A phenylalanine on a loop is the only aromatic residue of this site, which also takes in strand and helix residues. The target is a thioredoxin-like fold domain-containing protein from an Anaerolineaceae bacterium, possibly one domain of it, and the binder is a nanobody. All structures and binding outcomes here are computed predictions, not measurements.

Target sequence: MDTLTVYIADDCWSCAETQRILEDVVPQFPNLLLNLVNTAEQPLPENVFAVPTYLLNGKIISLGNPTREALEKRLASIAAK

Starting nanobody: DVQLVESGGGSVQAGGSLRLSCAASGKIYDNYLLGWFRQAPGKEREGVAAGLRSSRKRYYADSVKGRFTVSLDNAENTVYLQMNSLKPEDTALYYCAALDIGGPGDDGDDDWDYWGQGTQVTVSS

Predicted structure:
């Protein structure tokens, strides 16, 4: 099972768009676990210093919001494996 | 392989400015993040700023927003960090780093791929 981790914060202006992107994309991948983490709940790991940040199976795949197409393509390539 | 060489570090009084440069050699693709980390004595390494080669998107730690600007010169394979309004707490060894975010990502490695040796920045009050 693949995990998409996305870090957000309460004072993050672009994180409203983050939620819309995830609502549009994640349901297309029923075997994907979404782990949406607010920095008020957990501190950022050392290799992550901005929000939003997207990690797929622990690897950073985007700083800031990707396009929906880019995220869909990346998630589809993992599902095909 | 990629090699990263930092320059531009030095000593400055609080309120001053410095500009760091990082020259990258080797194969740098459009899907690379290039950025800056820092580590003060006795503290954990922390991210400072980064830019994506394929876009104008730039990213900053909250502690440096409005004071630091990262920029990329893709033709020269160089990333810069303009540091303004420096404070004593900005004193640290500054590292350039690179991460291939477009690669296959099949091993789950959570660290950045390439690192420089670092350049010292000292801000005195």
């Amino acid at each position: 099972m693949d995990t998409l981790t996305v870090y957000i914060a309460d004072d993050c202006w672009s994180c409203a768009e983050t939620q819309r992107i995830l609502e549009d994309v994640v349901p297309q991948f029923p075997n994907l676990l979404l782990n949406l983490v607010n920095t008020a709940e957990q501190p950022l790991p050392e290799n992550v210093f901005a929000v939003p940040t997207y990690l797929l199976n622990g690897k950073i795949i985007s700083l800031g919001n990707p396009t929906r197409e880019a995220l869909e393509k990346r998630l589809a390539s993992i599902a095909a494996k | 392989d990629v090699q990263l060489v930092e320059s531009g570090g030095g000593s400055v009084q609080a309120g001053g400015s410095l500009r760091l440069s990082c020259a990258a050699s080797g194969k740098i693709y459009d899907n690379y993040l290039l950025g800056w980390f820092r580590q003060a004595p006795g503290k954990e390494r922390e991210g400072v700023a980064a830019g994506l080669r394929s876009s104008r998107k730039r990213y900053y730690a909250d502690s440096v927003k409005g004071r630091f600007t990262v920029s990329l010169d893709n033709a020269e394979n160089t990333v810069y960090l303009q540091m303004n309004s420096l404070k004593p707490e900005d004193t640290a060894l500054y590292y350039c780093a690179a991460l291939d975010i477009g690669g296959p990502g099949d091993d789950g490695d959570d660290d950045w791929d390439y690192w420089g040796q670092g350049t010292q920045v000292t801000v005195s009050s």

Numbering is sequential along each chain rather than by an antibody scheme. Every mutation is made in the nanobody, on the best design so far, called the parent.

## Trial 1

Do p.Asp100Glu, p.Asp110Glu and p.Trp112Ile, all in CDR3, leave affinity intact? No, predicted affinity drops. Two acidic side chains lengthen, and a broad aromatic ring gives way to a smaller branched group. Neither the starting design nor the variant is placed reliably on the target, so contacts cannot explain the loss.

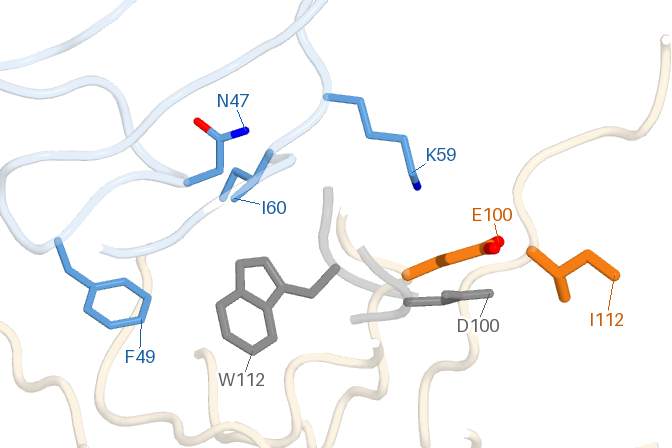
p.Asp100Glu and p.Trp112Ile, with old side chains gray, new ones orange, and target Asn47, Phe49, Lys59 and Ile60 blue. Each close-up shows one of several predicted models, with close polar atoms joined by dashes; the text follows the consensus of the predictions, so the two can differ.

## Trial 2

Does pairing p.Leu99Lys with p.Asp100Glu help, hurt or make no difference? It hurts predicted binding. CDR3 exchanges a hydrophobic residue for a positive one beside a lengthened acid. The binding position remains uncertain, and neither mutation can be blamed alone.

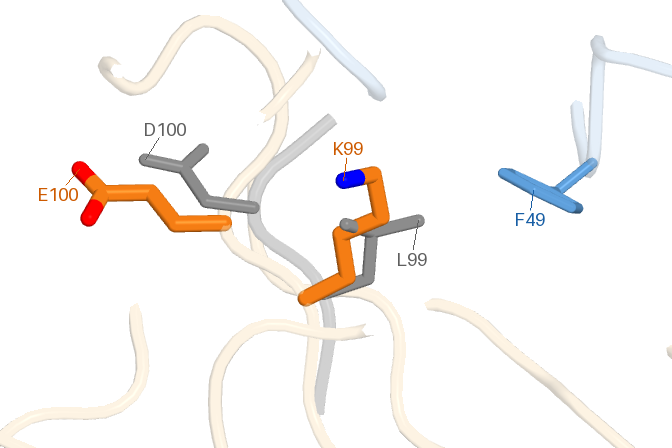
p.Leu99Lys and p.Asp100Glu near target Phe49, with the parent laid onto the variant's pose.

## Trial 3

Does a variant with p.Leu99Lys, p.Asp111Leu and p.Trp112Ile retain less affinity than the parent? Yes, it is predicted to retain less. CDR3 becomes less negative and loses its tryptophan, but there is no dependable interface from which to read a cause.

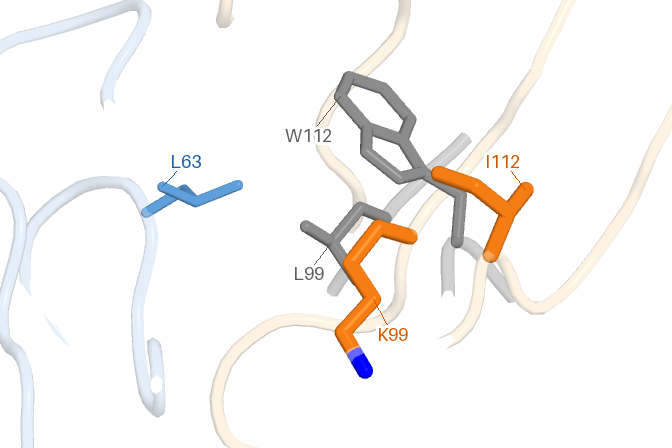
p.Leu99Lys and p.Trp112Ile near target Leu63, with the parent laid onto the variant's pose.

## Trial 4

With p.Gly105Asp, p.Asp106Thr and p.Trp112Ile, does the nanobody match, exceed or fall short of the parent? Its modelled binding falls short. An acid shifts one place along CDR3, and docking stays unresolved. Three losing variants now share Ile112, which hints that tryptophan is preferable, although none isolates that change.

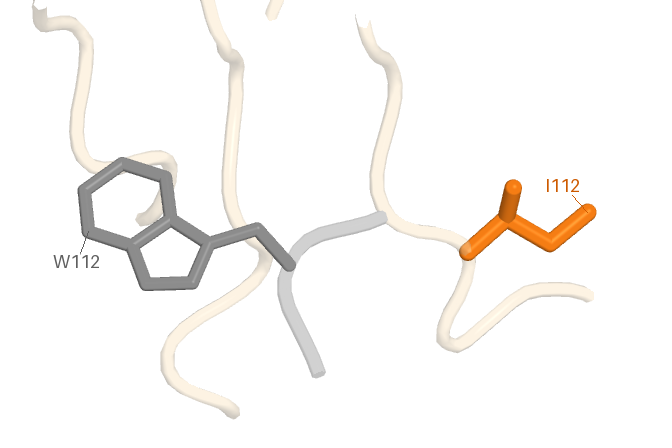
p.Trp112Ile, with no target residue near enough to draw.

## Trial 5

Does affinity survive p.Asp106Thr and p.Asp109Asn? Yes, predicted affinity is about the same. Both CDR3 positions stay polar while losing their charge. This is not enough to settle the nanobody on the target, and the starting design remains the parent.

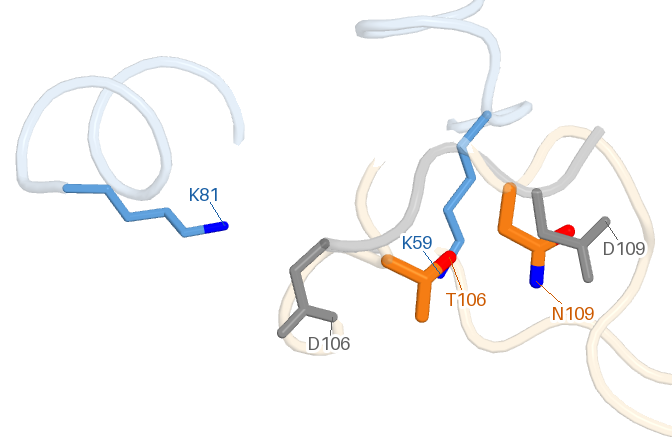
p.Asp106Thr and p.Asp109Asn with target Lys59 and Lys81.

## Trial 6

Are p.Ile101Met and p.Gly108Asp together helpful, harmful or neutral? They are roughly neutral for predicted binding. Unlike the parent, this CDR3 variant has a credible docked position. The flexible, nonpolar Met101 rests against target Ile60 and Ile61, and its backbone hydrogen-bonds to target Arg74, while Asp108 finds no lasting partner. These contacts bring no clear overall gain, so the parent stays.

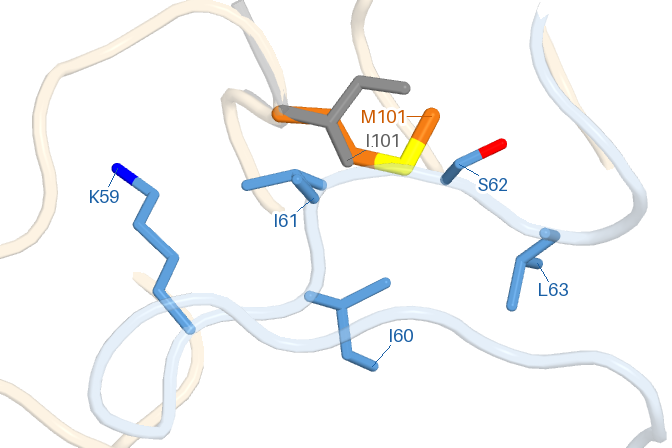
p.Ile101Met beside the target stretch from Lys59 to Leu63.

## Trial 7

Do p.Tyr59Ile in CDR2 and p.Asp106Tyr in CDR3 leave less affinity than the parent has? Yes, computed affinity is lower. One loop loses an aromatic ring, and the other gains one in place of an acid. Neither design docks convincingly, so the reason is unclear.

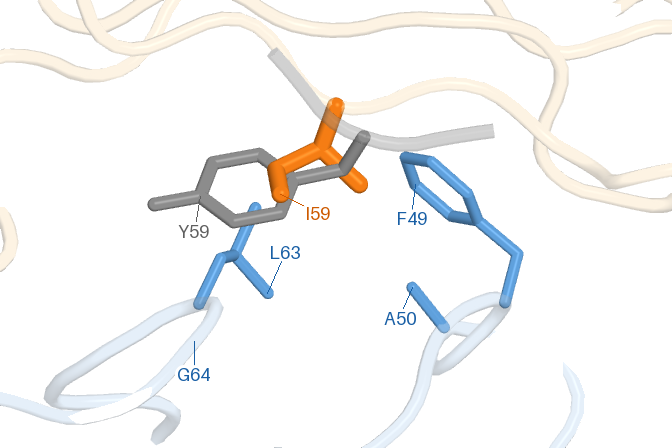
p.Tyr59Ile with target Phe49, Ala50, Leu63 and Gly64.

## Trial 8

Does combining p.Gly105Val, p.Asp109Asn and p.Asp111Thr match, exceed or fall short of the parent's binding? It exceeds it in the prediction, and the variant becomes the parent.

An uncertain placement gives way to a defined interface. In CDR3, Val105 packs against target Leu56, Lys59 and Ile78, supplying nonpolar surface that glycine lacks. Asn109 grazes target Gly58 and Lys59, and Thr111 just reaches target Asn47. Valine's fit is a plausible cause, consistent with the earlier loss of a variant carrying Asp105 and the neutral result of one carrying Asn109. Still, the credit belongs to the three mutations together.

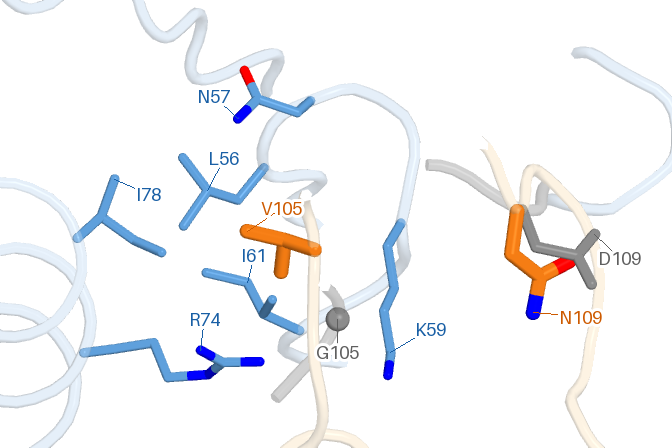
p.Gly105Val and p.Asp109Asn with target Leu56, Asn57, Lys59, Ile61, Arg74 and Ile78.

## Trial 9

Is affinity intact after p.Gly103Ile and p.Asp113Ser in CDR3? No, predicted affinity drops sharply. In the parent, the Gly103 backbone hydrogen-bonds to Arg74 on a target helix, and Asp113 lightly touches target Lys59. The variant loses its defined placement. Bulky isoleucine may prevent a backbone shape that glycine allows, and serine may forfeit an attraction to the lysine.

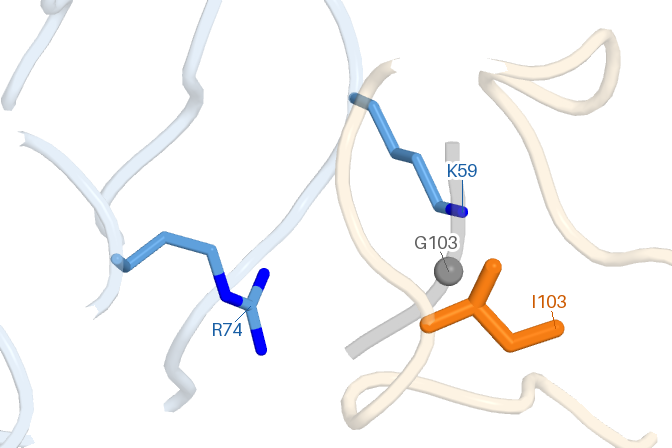
p.Gly103Ile with target Lys59 and Arg74.

## Trial 10

Do p.Asp100Trp and p.Trp112Tyr help, hurt or change nothing? They hurt predicted binding badly. The parent's Asp100 hydrogen-bonds through its backbone to target Lys59, while Trp112 brushes target Asn47, Phe49 and Ile60. No reliable interface remains afterward. A large ring at 100 could distort CDR3, and tyrosine may not fill the space tryptophan leaves at 112.

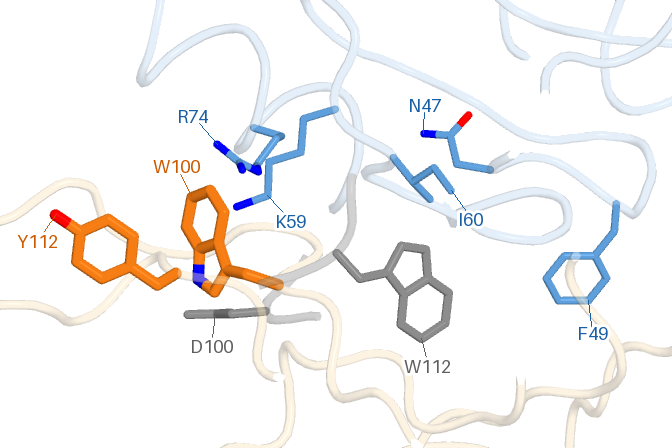
p.Asp100Trp and p.Trp112Tyr laid onto the parent's pose, with target Asn47, Phe49, Lys59, Ile60 and Arg74.

## Trial 11

Does the variant with p.Leu33Met and p.Pro104Trp hold less affinity than the parent? Yes, it is expected to hold less. In the parent, Leu33 of CDR1 lies against target Leu63, and the backbone of Pro104 in CDR3 accepts a hydrogen bond from target Lys59. The variant cannot be placed with confidence. Proline's rigidity may position that backbone, though the more flexible methionine could also contribute to the loss.

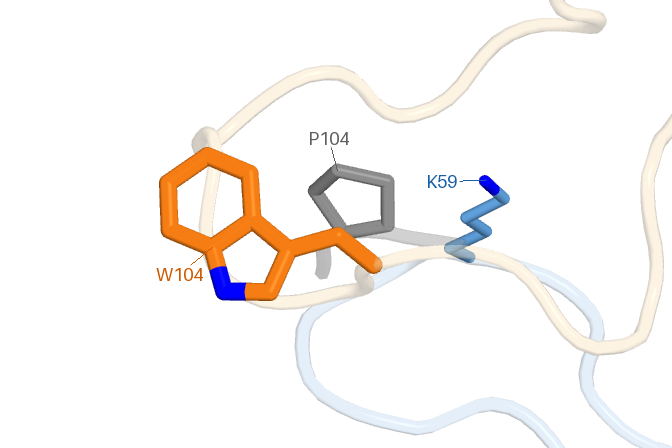
p.Pro104Trp with target Lys59.

## Trial 12

With p.Asn31Ser and p.Tyr59Thr, is binding equal to, above or below the parent's? Predicted binding is above it, and both mutations carry forward.

Position 31 in CDR1 has no consistent target contact before or after. In CDR2, Tyr59 packs against target Leu63 and hydrogen-bonds to its backbone. The smaller Thr59 gives up that bond but touches both Phe49 and Leu63 of the target, and framework Phe37 now meets that phenylalanine too. Elsewhere, binder Asp106 loses a hydrogen bond to target Asn57 and a salt bridge to target Lys81, but escapes the like charge of target Asp2. Better enclosure of the phenylalanine may outweigh the lost polar bonds.

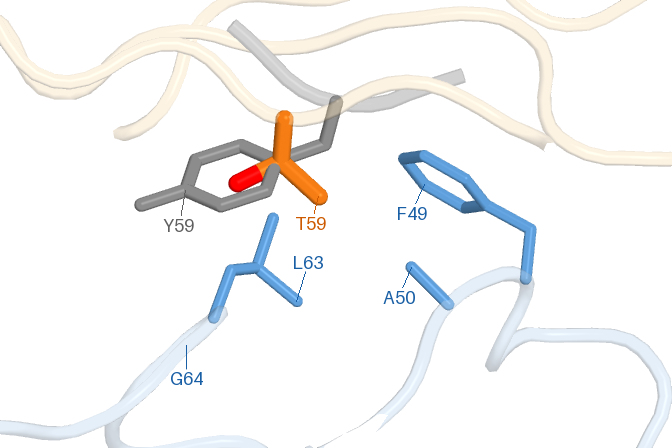
p.Tyr59Thr with target Phe49, Ala50, Leu63 and Gly64.

## Trial 13

Do p.Leu99Val and p.Gly102Leu leave affinity unchanged? No, predicted affinity actually rises, making this the parent.

In CDR3, Leu99 contacts target Ile60, whereas the shorter Val99 lies against target Lys59. Position 102 only skims target Arg74 as either residue. Further along, binder Asn109 gains packing against target Lys59 and a hydrogen bond to the backbone of target Asn57. Binder Thr111 settles against target Asn47, which loses its bond to the backbone of binder Asp110. The benefit may therefore come from reseating the loop.

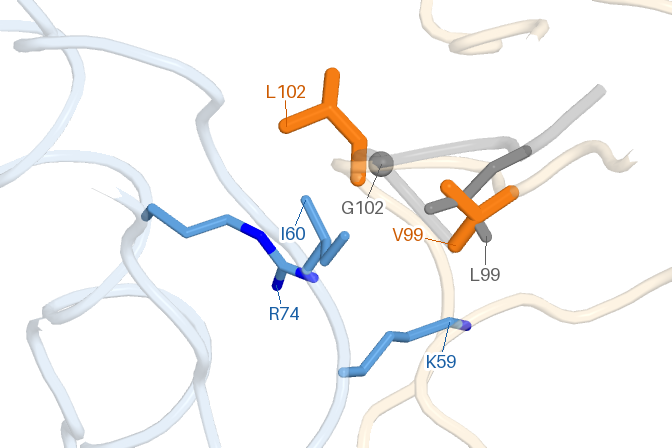
p.Leu99Val and p.Gly102Leu with target Lys59, Ile60 and Arg74.

## Trial 14

Is p.Gly108Glu helpful, harmful or neutral? It helps predicted binding and is kept.

Gly108 has no persistent target contact, and Glu108 only grazes target Asn57, so direct contact explains little. Elsewhere in CDR3, the Asp100 backbone regains its bond to target Lys59, Ile101 meets target Ile60, and Val105 trades target Lys59 for Asn57. This lone mutation may favor a better-fitting loop shape. Aspartate here brings no gain in Trial 6, although both the parent and the accompanying mutation complicate that comparison.

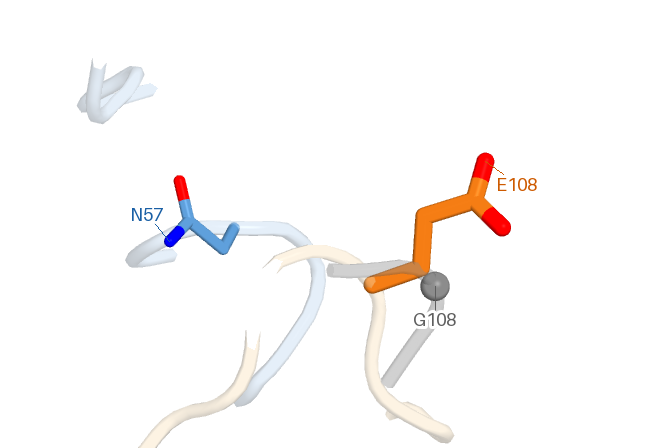
p.Gly108Glu with target Asn57.

## Trial 15

Does the nanobody retain less affinity with p.Asp110Asn and p.Trp112Arg? Yes, far less is predicted. The parent's Trp112 hydrogen-bonds to the backbone of target Asn47 and packs against target Ile60, while Asp110 only brushes target Gly58 and Lys59. The variant has no trustworthy placement. Arginine can donate hydrogen bonds but lacks tryptophan's broad nonpolar face, and both mutations make CDR3 less negative near a target lysine. Either effect could matter.

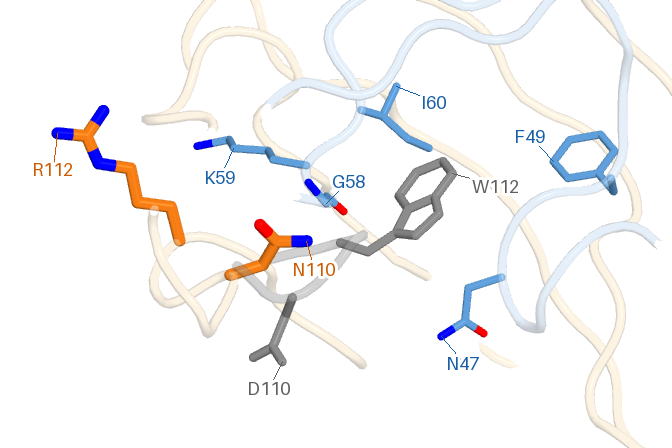
p.Trp112Arg and p.Asp110Asn laid onto the parent's pose, with target Asn47, Phe49, Gly58, Lys59 and Ile60.

## Trial 16

Does the variant with p.Leu33Glu and p.Thr59Ile match, surpass or fall short of the parent? It falls short in predicted binding. Glu33 still meets target Leu63, but puts a charge against a nonpolar side chain. Ile59 keeps target Phe49 and exchanges target Leu63 for target Ala50, while binder Leu52 picks up that leucine. Partly burying the acid may be costly, though isoleucine at 59 also appears in the losing variant of Trial 7.

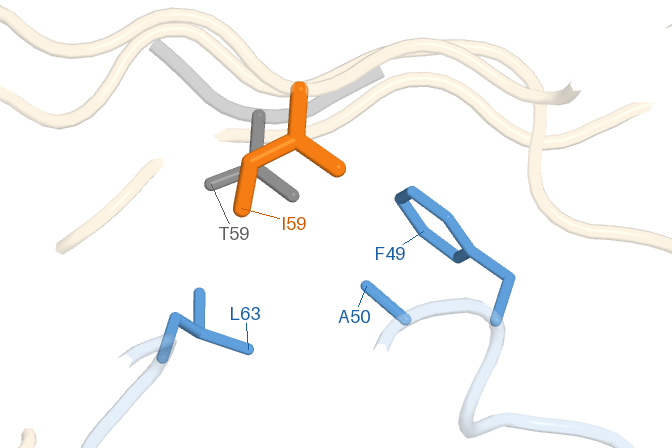
p.Thr59Ile with target Phe49, Ala50 and Leu63.

## Trial 17

Do p.Ala50Leu in CDR2 and p.Thr111Arg in CDR3 help, hurt or make no difference? They hurt predicted binding severely, and the parent stands.

Thr111 packs against target Asn47 and Ile60, hydrogen-bonds to the backbone of target Gly58, and pairs backbone to backbone with target Ile60. Arg111 bonds instead to target Asn47, touching it and Gly58 but leaving Ile60. Binder Leu50 keeps alanine's contact with target Phe49 and adds target Leu63.

Other contacts shift too. Binder Leu33 reaches target Ile60, binder Lys57 bonds to the backbone of target Leu63, and binder Thr59 moves from that leucine to target Ala50. Framework Phe37 loses target Phe49, and framework Arg45 loses its bond to target Asn47. The two larger side chains probably push the nanobody out of a closer fit.

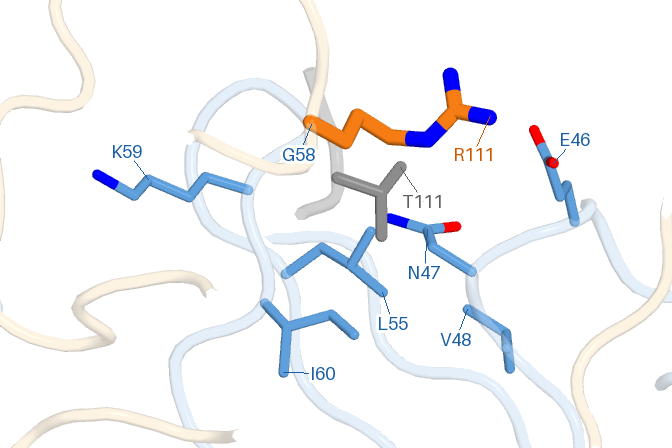
p.Thr111Arg with target Glu46, Asn47, Val48, Leu55, Gly58, Lys59 and Ile60.

## The resulting design

The best design is that of Trial 14, predicted to bind far better than the start. It carries p.Asn31Ser, p.Tyr59Thr, p.Leu99Val, p.Gly102Leu, p.Gly105Val, p.Gly108Glu, p.Asp109Asn and p.Asp111Thr.

Final nanobody: DVQLVESGGGSVQAGGSLRLSCAASGKIYDSYLLGWFRQAPGKEREGVAAGLRSSRKRTYADSVKGRFTVSLDNAENTVYLQMNSLKPEDTALYYCAAVDILGPVDDENDTWDYWGQGTQVTVSS

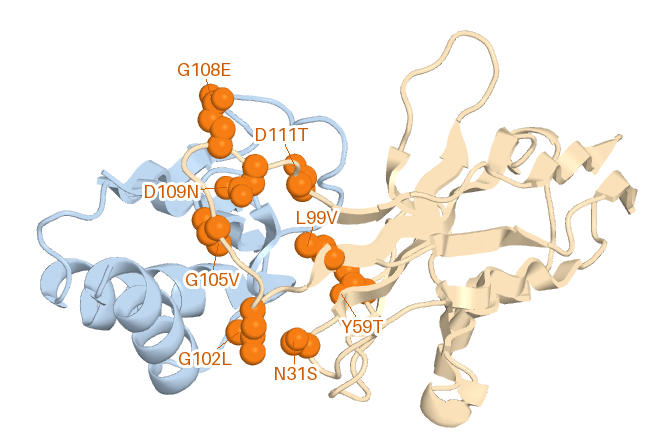
The final complex, with the target pale blue, the binder pale orange, and side chains that differ from the start as orange spheres.

The predictions favor a CDR3 that follows the target from Leu56 to Ile61 and offers backbone hydrogen bonds to target Asn57, Lys59, Ile60 and Arg74. Nonpolar Val99, Ile101 and Val105 supply packing, with compact, neutral Asn109 and Thr111 bonding to the target backbone. Trp112 does both jobs, Asp113 forms a salt bridge with target Lys59, and glutamate is preferred to glycine at 108.

Around target Phe49 and Leu63, they favor nonpolar Leu33 and Phe37 on the binder alongside its small Ala50 and Thr59. Framework Arg45 pairs with target Glu46 and joins Trp115 in contacting target Asn47.

The warnings all come from combined mutations, so each is tentative. The predictions disfavor bulk at binder positions 50, 100, 103, 104 and 111, a charge at 33, isoleucine at 59, and replacement of Trp112.